The target is a DUF4177 domain-containing protein from Alphaproteobacteria.

Target sequence: MPLYEYKVLPAPTRGRKAPGVKTPEARFALGVEDLLNDMARAGWEYLRTDILPSEERQGLTSTHTVYRSVAVFRREVMVPGTDQTTAADTTPDAAPLPPRSSDMIEID

Starting minibinder sequence: PTEEEVREILDLARERGLGPPADYFEPFFRAALAEGGSFDDVPMTDQEMGNFFLFYFDMKQELRKKRAAAQ

The predicted pose of the binder on its target:
């Protein structure tokens, strides 16, 4: 049973300008694509967009609700010997118990 | 966006239980329709733009999935 860590990022606030990409919505789409690909390079899998209410103060005595869109990602972190697509975060062998790198729990 | 697209997106959002965010974001759609279907002149802060466009793209993708399933 794999363990996951999660990361939630706010919506990108800037689009990316590119040749032939002229509308704000098209530029924003490029910005989102960049975010997704950057996160994928860091090992994060995109899961979903969430639209969440936020109660924000408006003056001293009033509040209003705004809606914030966020992107939710996950990454697998604690499955020795099987799940990193590179050897960088696992032991070099599938052998049990290298002395130091992935067997981090001190038990005595 | 077109008037039909905006209506389809907002209706889908309400159908999926996203009525309150649909109501919150509707003024941005209406401003674009008033500007000839372009977001170029719709005043938004950077934060509003990010929140709005991510909602818009999420709903456009859901609408495409709904249309594909109906074909």
């Amino acid at each position: 049973m794999p363990l996951y860590e999660y990361k939630v990022l706010p919506a990108p606030t800037r689009g990316r300008k590119a040749p032939g990409v002229k509308t704000p919505e098209a530029r924003f789409a490029l910005g989102v694509e960049d975010l997704l690909n950057d996160m994928a390079r860091a090992g994060w899998e995109y899961l979903r967009t969430d639209i969440l209410p936020s109660e924000e103060r408006q003056g001293l005595t009033s509040t209003h609700t705004v809606y914030r869109s966020v992107a939710v990602f996950r990454r697998e972190v604690m499955v020795p010997g099987t799940d990193q697509t590179t050897a960088a975060d696992t032991t070099p062998d599938a052998a049990p118990l290298p002395p130091r790198s992935s067997d981090m729990i001190e038990i005595d | 966006p077109t008037e039909e697209e905006v209506r389809e997106i907002l209706d889908l959002a309400r159908e999926r239980g996203l009525g309150p965010p649909a109501d919150y974001f509707e003024p941005f759609f209406r401003a674009a329709l008033a500007e000839g279907g372009s977001f170029d002149d719709v005043p938004m802060t950077d934060q509003e733009m990010g929140n709005f466009f991510l909602f818009y793209f999420d709903m456009k993708q859901e609408l495409r999935k709904k249309r594909a399933a109906a074909q």

All structures and changes in binding described here are computational predictions, not experimental observations.

## Positions 40 and 51

With the Asp40Glu/Asn51Asp variant, binding is expected to increase relative to the starting design. Binder residue 40, in a loop, still rests on target Pro24. In helix 3, Asp51 gives up the asparagine's hydrogen bond to the backbone of target Tyr67, keeps those to Ser69, and gains a salt bridge with Arg68. That charge pairing is a plausible source of the gain, and both replacements enter the running best.

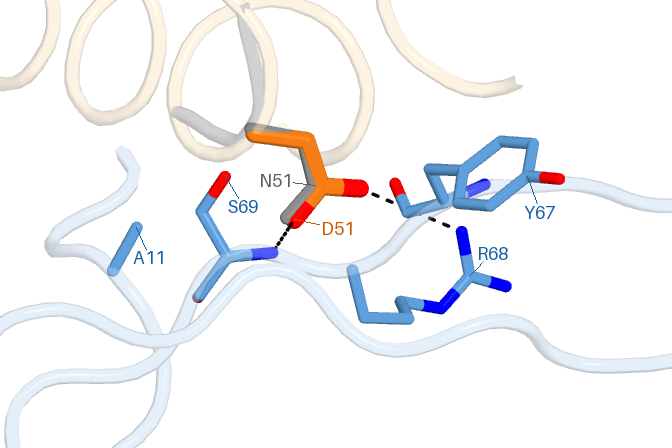
Asn51Asp beside target Tyr67, Arg68 and Ser69, with the old side chain gray, the new one orange and target residues blue. Here and below, any dashes link polar atoms that lie close in one sampled model; only those that persist from model to model count as bonds in the text.

## Positions 25 and 53

Predicted binding after Phe25Tyr/Phe53Trp is far worse than that of the running best. Binder Phe25, in helix 2, lies against target Tyr67, while Phe53, in helix 3, meets target Pro24, Glu25 and Phe28. The variant cannot be placed reliably. An added hydroxyl or a larger ring may disturb these fits, and neither is kept.

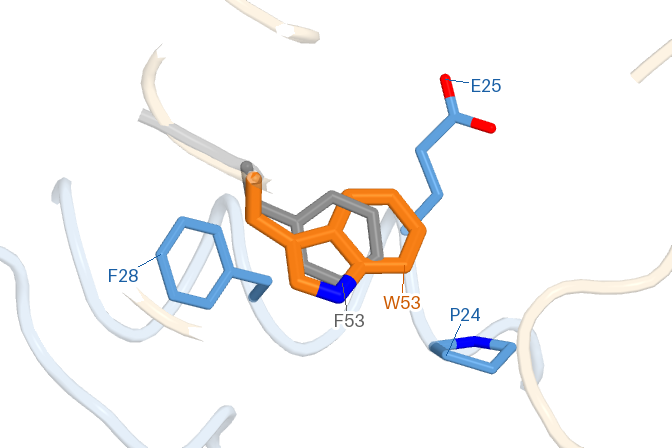
Phe53Trp with target Pro24, Glu25 and Phe28.

## Positions 40 and 46

Following Glu40Leu/Asp46Glu, modelled binding is greatly reduced. Binder Glu40 contacts target Pro24, whereas Asp46 only grazes target Thr13. Leucine removes a negative charge and glutamate extends the reach of another, but without a dependable model of the complex the cause stays open. Both are dropped.

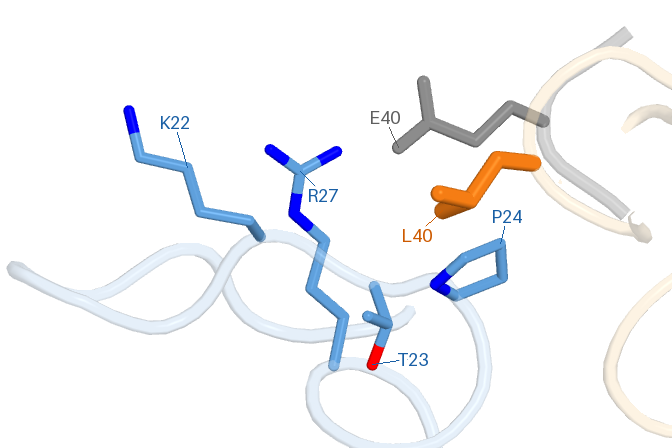
Glu40Leu near target Lys22, Pro24 and Arg27.

## Positions 46 and 54

For Asp46His/Leu54Thr, binding is expected to fall far below the running best. Binder Asp46 is peripheral, but Leu54 sits centrally in helix 3, against target Ala11, Thr49, Ser69 and Val70. Short, polar threonine probably underfills this site and favors a helix less. No clear binding arrangement emerges, and the pair is discarded.

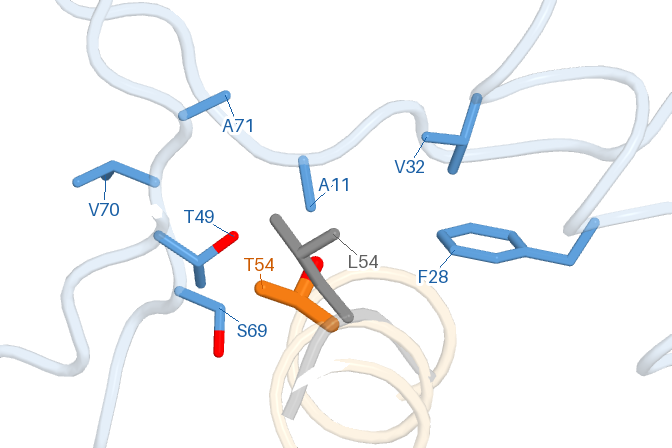
Leu54Thr overlaid on the earlier pose, with target Ala11, Phe28, Thr49, Ser69 and Val70.

## Positions 24 and 55

Computed binding after Tyr24Phe/Phe55His is much weaker than that of the running best, which stands. Binder Tyr24 covers target Val66 and Tyr67, and Phe55 covers target Ile51. The variant removes a hydroxyl from the first and puts a polar ring against a hydrocarbon side chain at the second. Either could matter, as its placement is uncertain.

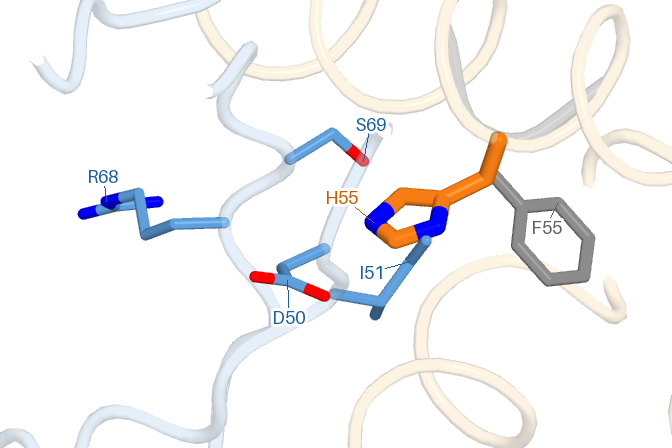
Phe55His overlaid on the earlier pose, near target Ile51, Arg68 and Ser69.

## Positions 39 and 53

Following Phe39Tyr/Phe53Leu, predicted binding drops sharply. The binder's loop residue Phe39 rests on target Glu25, but tyrosine only brushes that residue and Pro24. Leu53 retains target Phe28 while losing Pro24 and Glu25. Binder Leu54 also parts from target Val70, and Phe57 from Ala29, suggesting that the helix sits less snugly. Both phenylalanines stay.

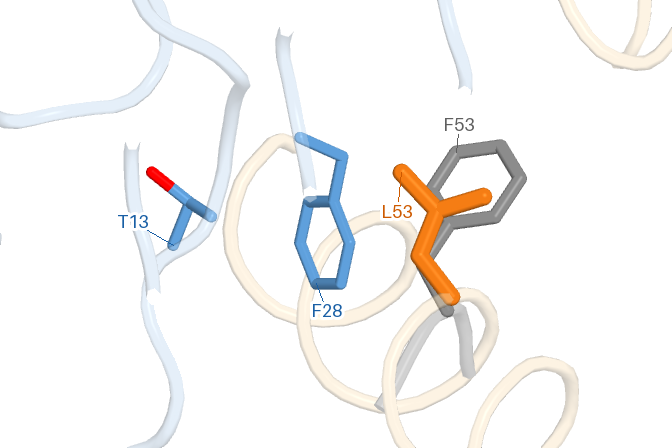
Phe53Leu with target Thr13 and Phe28, the old binder overlaid on the new pose.

## Positions 40 and 47

The Glu40Arg/Gln47Phe variant is expected to bind far less well than the running best and is set aside. Its position on the target is unresolved. Arginine reverses the binder's charge beside target Pro24, near the basic Arg27. Phenylalanine replaces binder Gln47, which lies against target Arg68, with a side chain unable to make conventional hydrogen bonds.

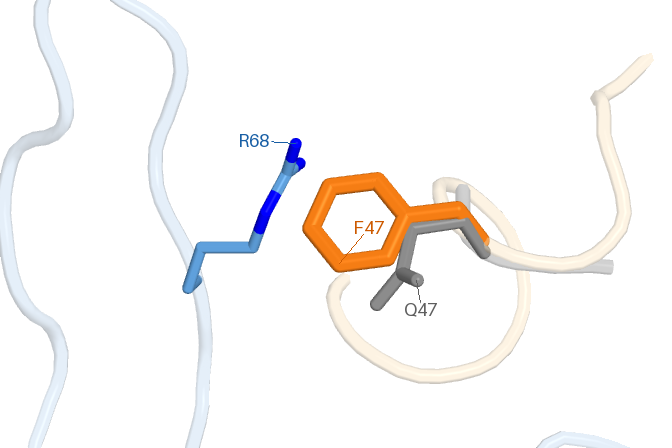
Gln47Phe overlaid on the earlier pose, beside target Arg68.

## Positions 21 and 53

Predicted binding after Pro21Glu/Phe53Tyr is far poorer than that of the running best. Binder Pro21 presents its nonpolar ring to target Ile51 and Tyr67, where a carboxylate may be costly to bury. Tyrosine adds a hydroxyl to the ring facing target Pro24, Glu25 and Phe28. No trustworthy complex shows which matters, and neither is retained.

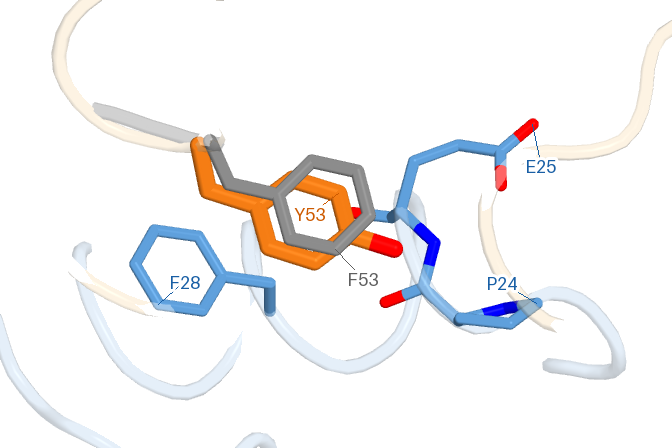
Phe53Tyr overlaid on the earlier pose, with target Pro24, Glu25 and Phe28.

## Positions 57 and 58

Following Phe57Met/Asp58His, predicted binding is enhanced. In binder helix 3, Met57 keeps the phenylalanine's contacts with target Phe28 and Ala29, and exchanges Glu25 for Val32. Its flexible chain may follow this nonpolar face of the target helix better than a rigid ring. His58 meets target Thr49, as aspartate did. Both join the running best.

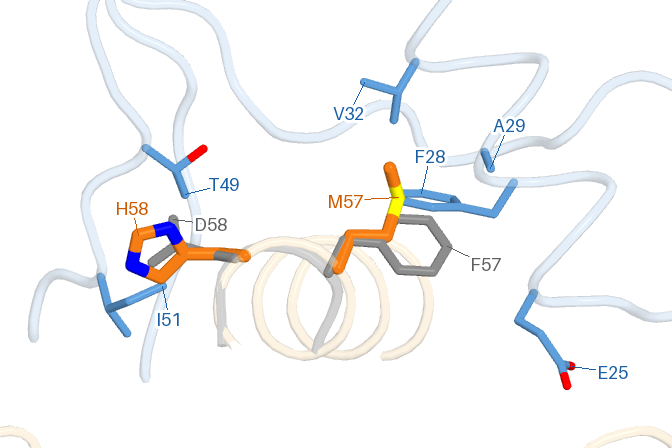
Phe57Met/Asp58His with target Glu25, Phe28, Ala29, Val32 and Thr49.

## Positions 24 and 57

With Tyr24Leu/Met57Leu, binding is expected to decrease steeply from the running best, which is unchanged. The binder loses its aromatic ring over target Val66 and Tyr67, and branched leucine may not reach target Val32 as methionine does. No firm placement is found, so preserving hydrophobic character alone appears insufficient.

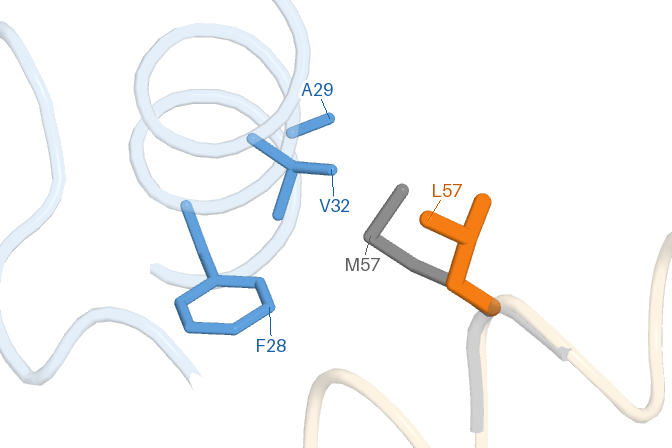
Met57Leu overlaid on the earlier pose, with target Phe28, Ala29 and Val32.

## Positions 40 and 57

Modelled binding after Glu40Lys/Met57Arg is far worse than that of the running best. In that design, binder Glu40 now shows a salt bridge with target Arg27, which lysine could turn into repulsion. Arg57 would bring a charge to the nonpolar patch of target Phe28, Ala29 and Val32. The variant has no reliable bound structure and is dropped.

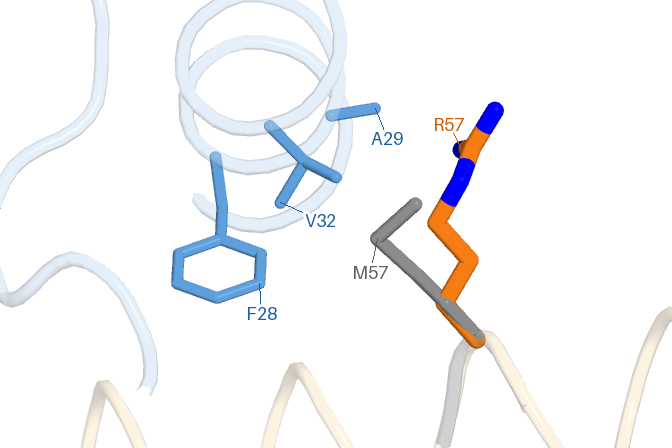
Met57Arg overlaid on the earlier pose, with target Phe28, Ala29 and Val32.

## Positions 49 and 54

Following Met49Glu/Leu54Phe, computed binding is greatly reduced. Binder Met49 leans on target Thr13, whereas glutamate merely skims Pro24 and Phe28. Phe54 keeps the leucine's partners and adds target Val32 and Ala71. Wider contact need not mean a better fit: the ring may crowd the site, or the new charge at 49 may outweigh any benefit. Neither is kept.

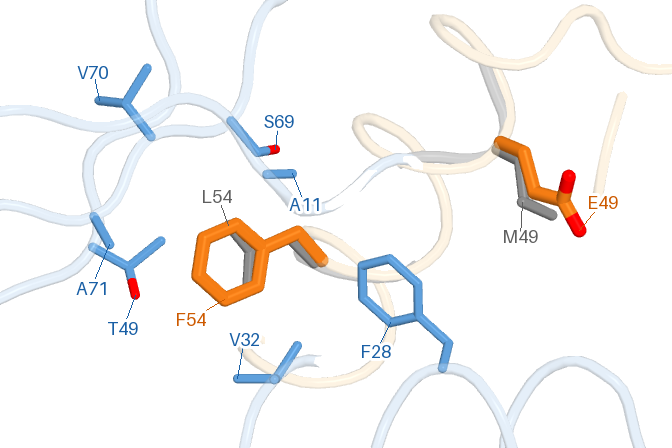
Met49Glu/Leu54Phe, with target Ala11, Phe28, Val32, Thr49 and Ala71.

## Positions 57 and 67

For the Met57Phe/Arg67Lys variant, binding is expected to decrease relative to the running best. The restored binder Phe57 regains target Glu25 and loses Val32. Binder residue 67 makes no lasting contact as either arginine or lysine, so position 57 is the likelier cause, though it is not tested alone. Met57 and Arg67 remain.

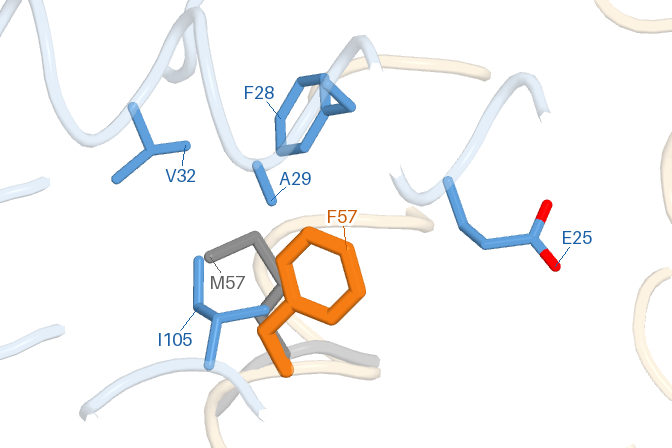
Met57Phe with target Glu25, Phe28, Ala29 and Val32.

## Positions 21 and 24

Predicted binding after Pro21Glu/Tyr24Phe is much worse than that of the running best, which stands. Both replacements alter the part of binder helix 2 covering target Ile51, Val66 and Tyr67, and the complex is poorly defined. Each has appeared in another weak variant, but always with a partner, so their separate costs are unknown.

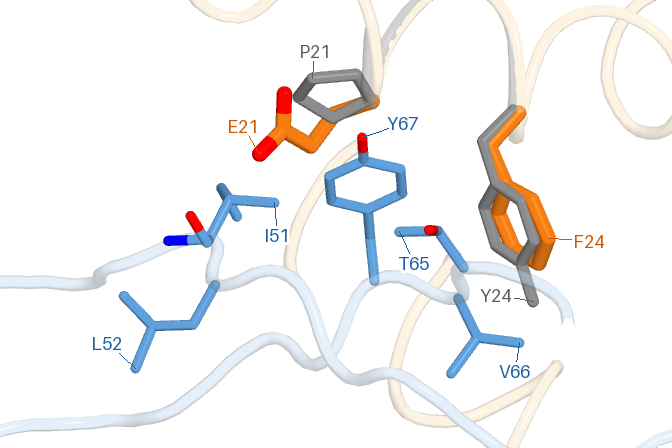
Pro21Glu/Tyr24Phe overlaid on the earlier pose, with target Ile51, Val66 and Tyr67.

## Positions 24 and 53

Following Tyr24Leu/Phe53Val, modelled binding falls sharply, and the pair is discarded. The binder loses aromatic rings on both contact helices, one facing target Val66 and Tyr67, the other Pro24, Glu25 and Phe28. Valine is probably too short to span the latter group, although no convincing complex is available to check.

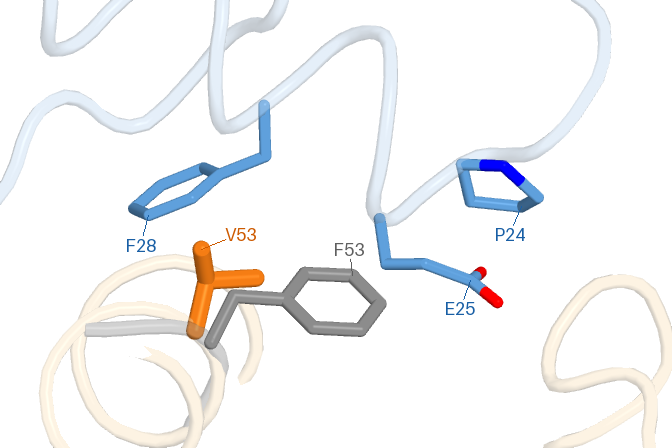
Phe53Val overlaid on the earlier pose, with target Pro24, Glu25 and Phe28.

## Positions 40 and 51 again

With Glu40Gln/Asp51Glu, binding is expected to drop far below the running best. Glutamine neutralizes the binder's partner for target Arg27. Glu51 keeps its charge, but its extra methylene may spoil the geometry that lets aspartate engage both target Arg68 and the Ser69 backbone. The variant's placement is doubtful, and neither replacement is kept.

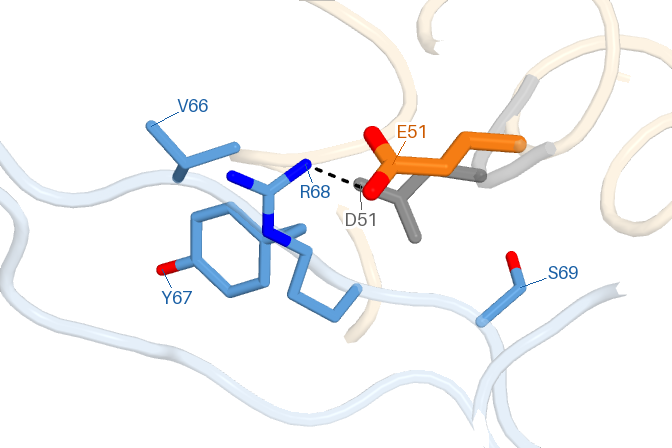
Asp51Glu beside target Tyr67, Arg68 and Ser69.

## Positions 25 and 49

Computed binding after Phe25Leu/Met49Tyr is far weaker than that of the running best. Binder Leu25 loses steady contact with target Tyr67, as does Tyr24, and Met57 leaves target Val32. These losses seem to outweigh several gains: Tyr49 adds target Arg14 and Phe28 to Thr13, binder Leu18 meets target Ile51, and His58 hydrogen-bonds to target Thr49. The variant is set aside.

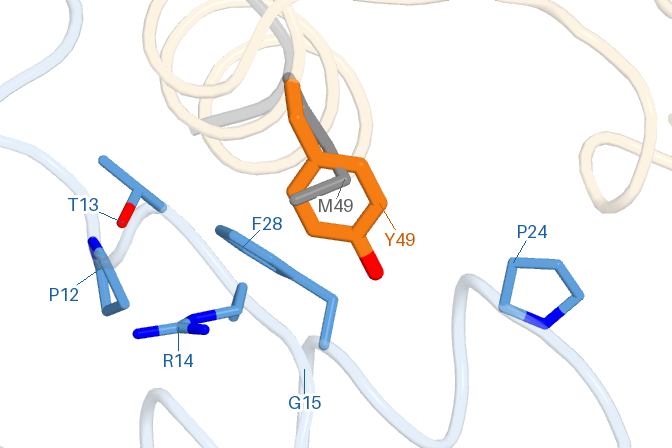
Met49Tyr with target Thr13, Arg14 and Phe28.

## Positions 20 and 54

Following Pro20Glu/Leu54Met, predicted binding is enhanced. Binder Glu20 preserves the proline's packing against target Tyr67 and adds a hydrogen bond to it. Met54 trades target Val70 for Ala71 while keeping Ala11, Phe28, Thr49 and Ser69, and binder Met49 gains target Arg14. The new bond and an adaptable central side chain may both contribute, and both replacements enter the running best.

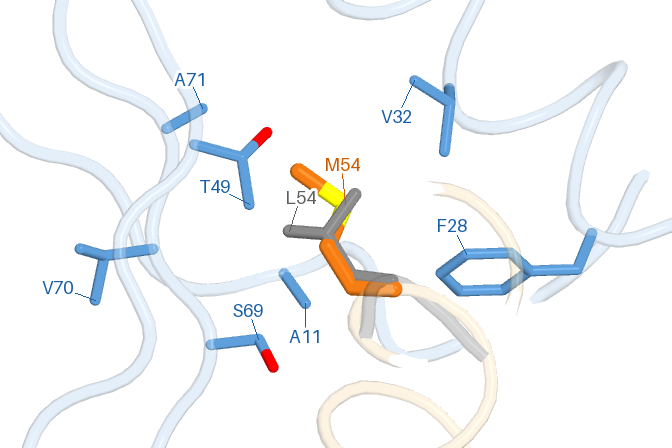
Leu54Met with target Ala11, Phe28, Thr49, Ser69, Val70 and Ala71.

## Positions 20 and 25

For Glu20Arg/Phe25Pro, binding is expected to decrease greatly relative to the running best. Arginine removes the binder carboxylate that hydrogen-bonds to target Tyr67. Proline takes away a ring packed against that same tyrosine and may distort helix 2. No dependable complex results, and neither is retained.

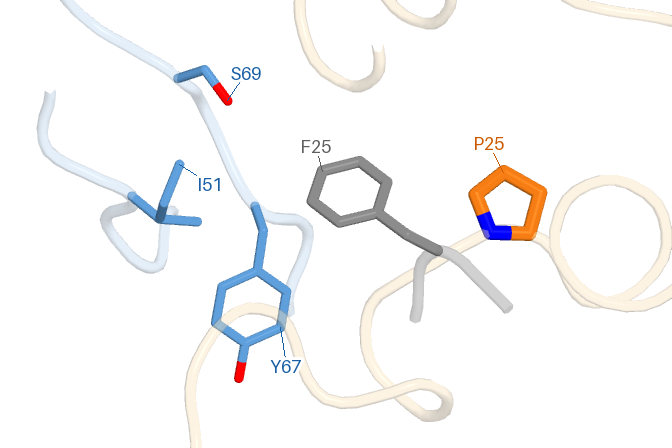
Phe25Pro overlaid on the earlier pose, with target Ile51, Tyr67 and Ser69.

## What the predictions favor

The best design overall carries Pro20Glu/Asp40Glu/Asn51Asp/Leu54Met/Phe57Met/Asp58His. It is predicted to bind far better than the starting design, with a confidently modelled interface.

Final sequence: PTEEEVREILDLARERGLGEPADYFEPFFRAALAEGGSFEDVPMTDQEMGDFFMFYMHMKQELRKKRAAAQ

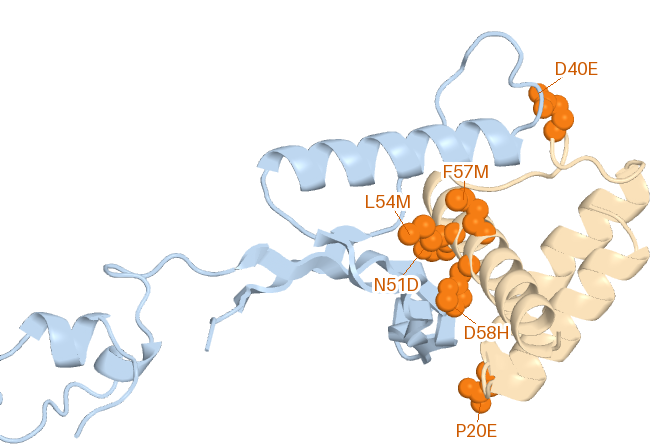
The final complex, with the target pale blue, the binder pale orange and side chains that differ from the start as orange spheres.

The predictions favor a nonpolar center on binder helix 3. Phe53 spans target Pro24, Glu25 and Phe28, while flexible methionines at 54 and 57 fit the surface around target Ala11, Phe28, Val32 and Thr49. Binder Met49 reaches target Thr13 and Arg14, Phe55 covers target Ile51, and His58 meets target Thr49. On helix 2, the rings of binder Pro21, Tyr24 and Phe25 gather around target Tyr67.

Around this packing, the favored binder residues are acids with suitable reach: Glu20 for target Tyr67, Glu40 for Arg27, and Asp51 for Arg68 and the Ser69 backbone.

Because every replacement was tested in a pair, the cautions are inferences. The predictions argue against removing or reversing these charges, lengthening Asp51, resizing Phe53, stripping the rings from helix 2, or placing short polar or charged side chains at binder positions 54 and 57.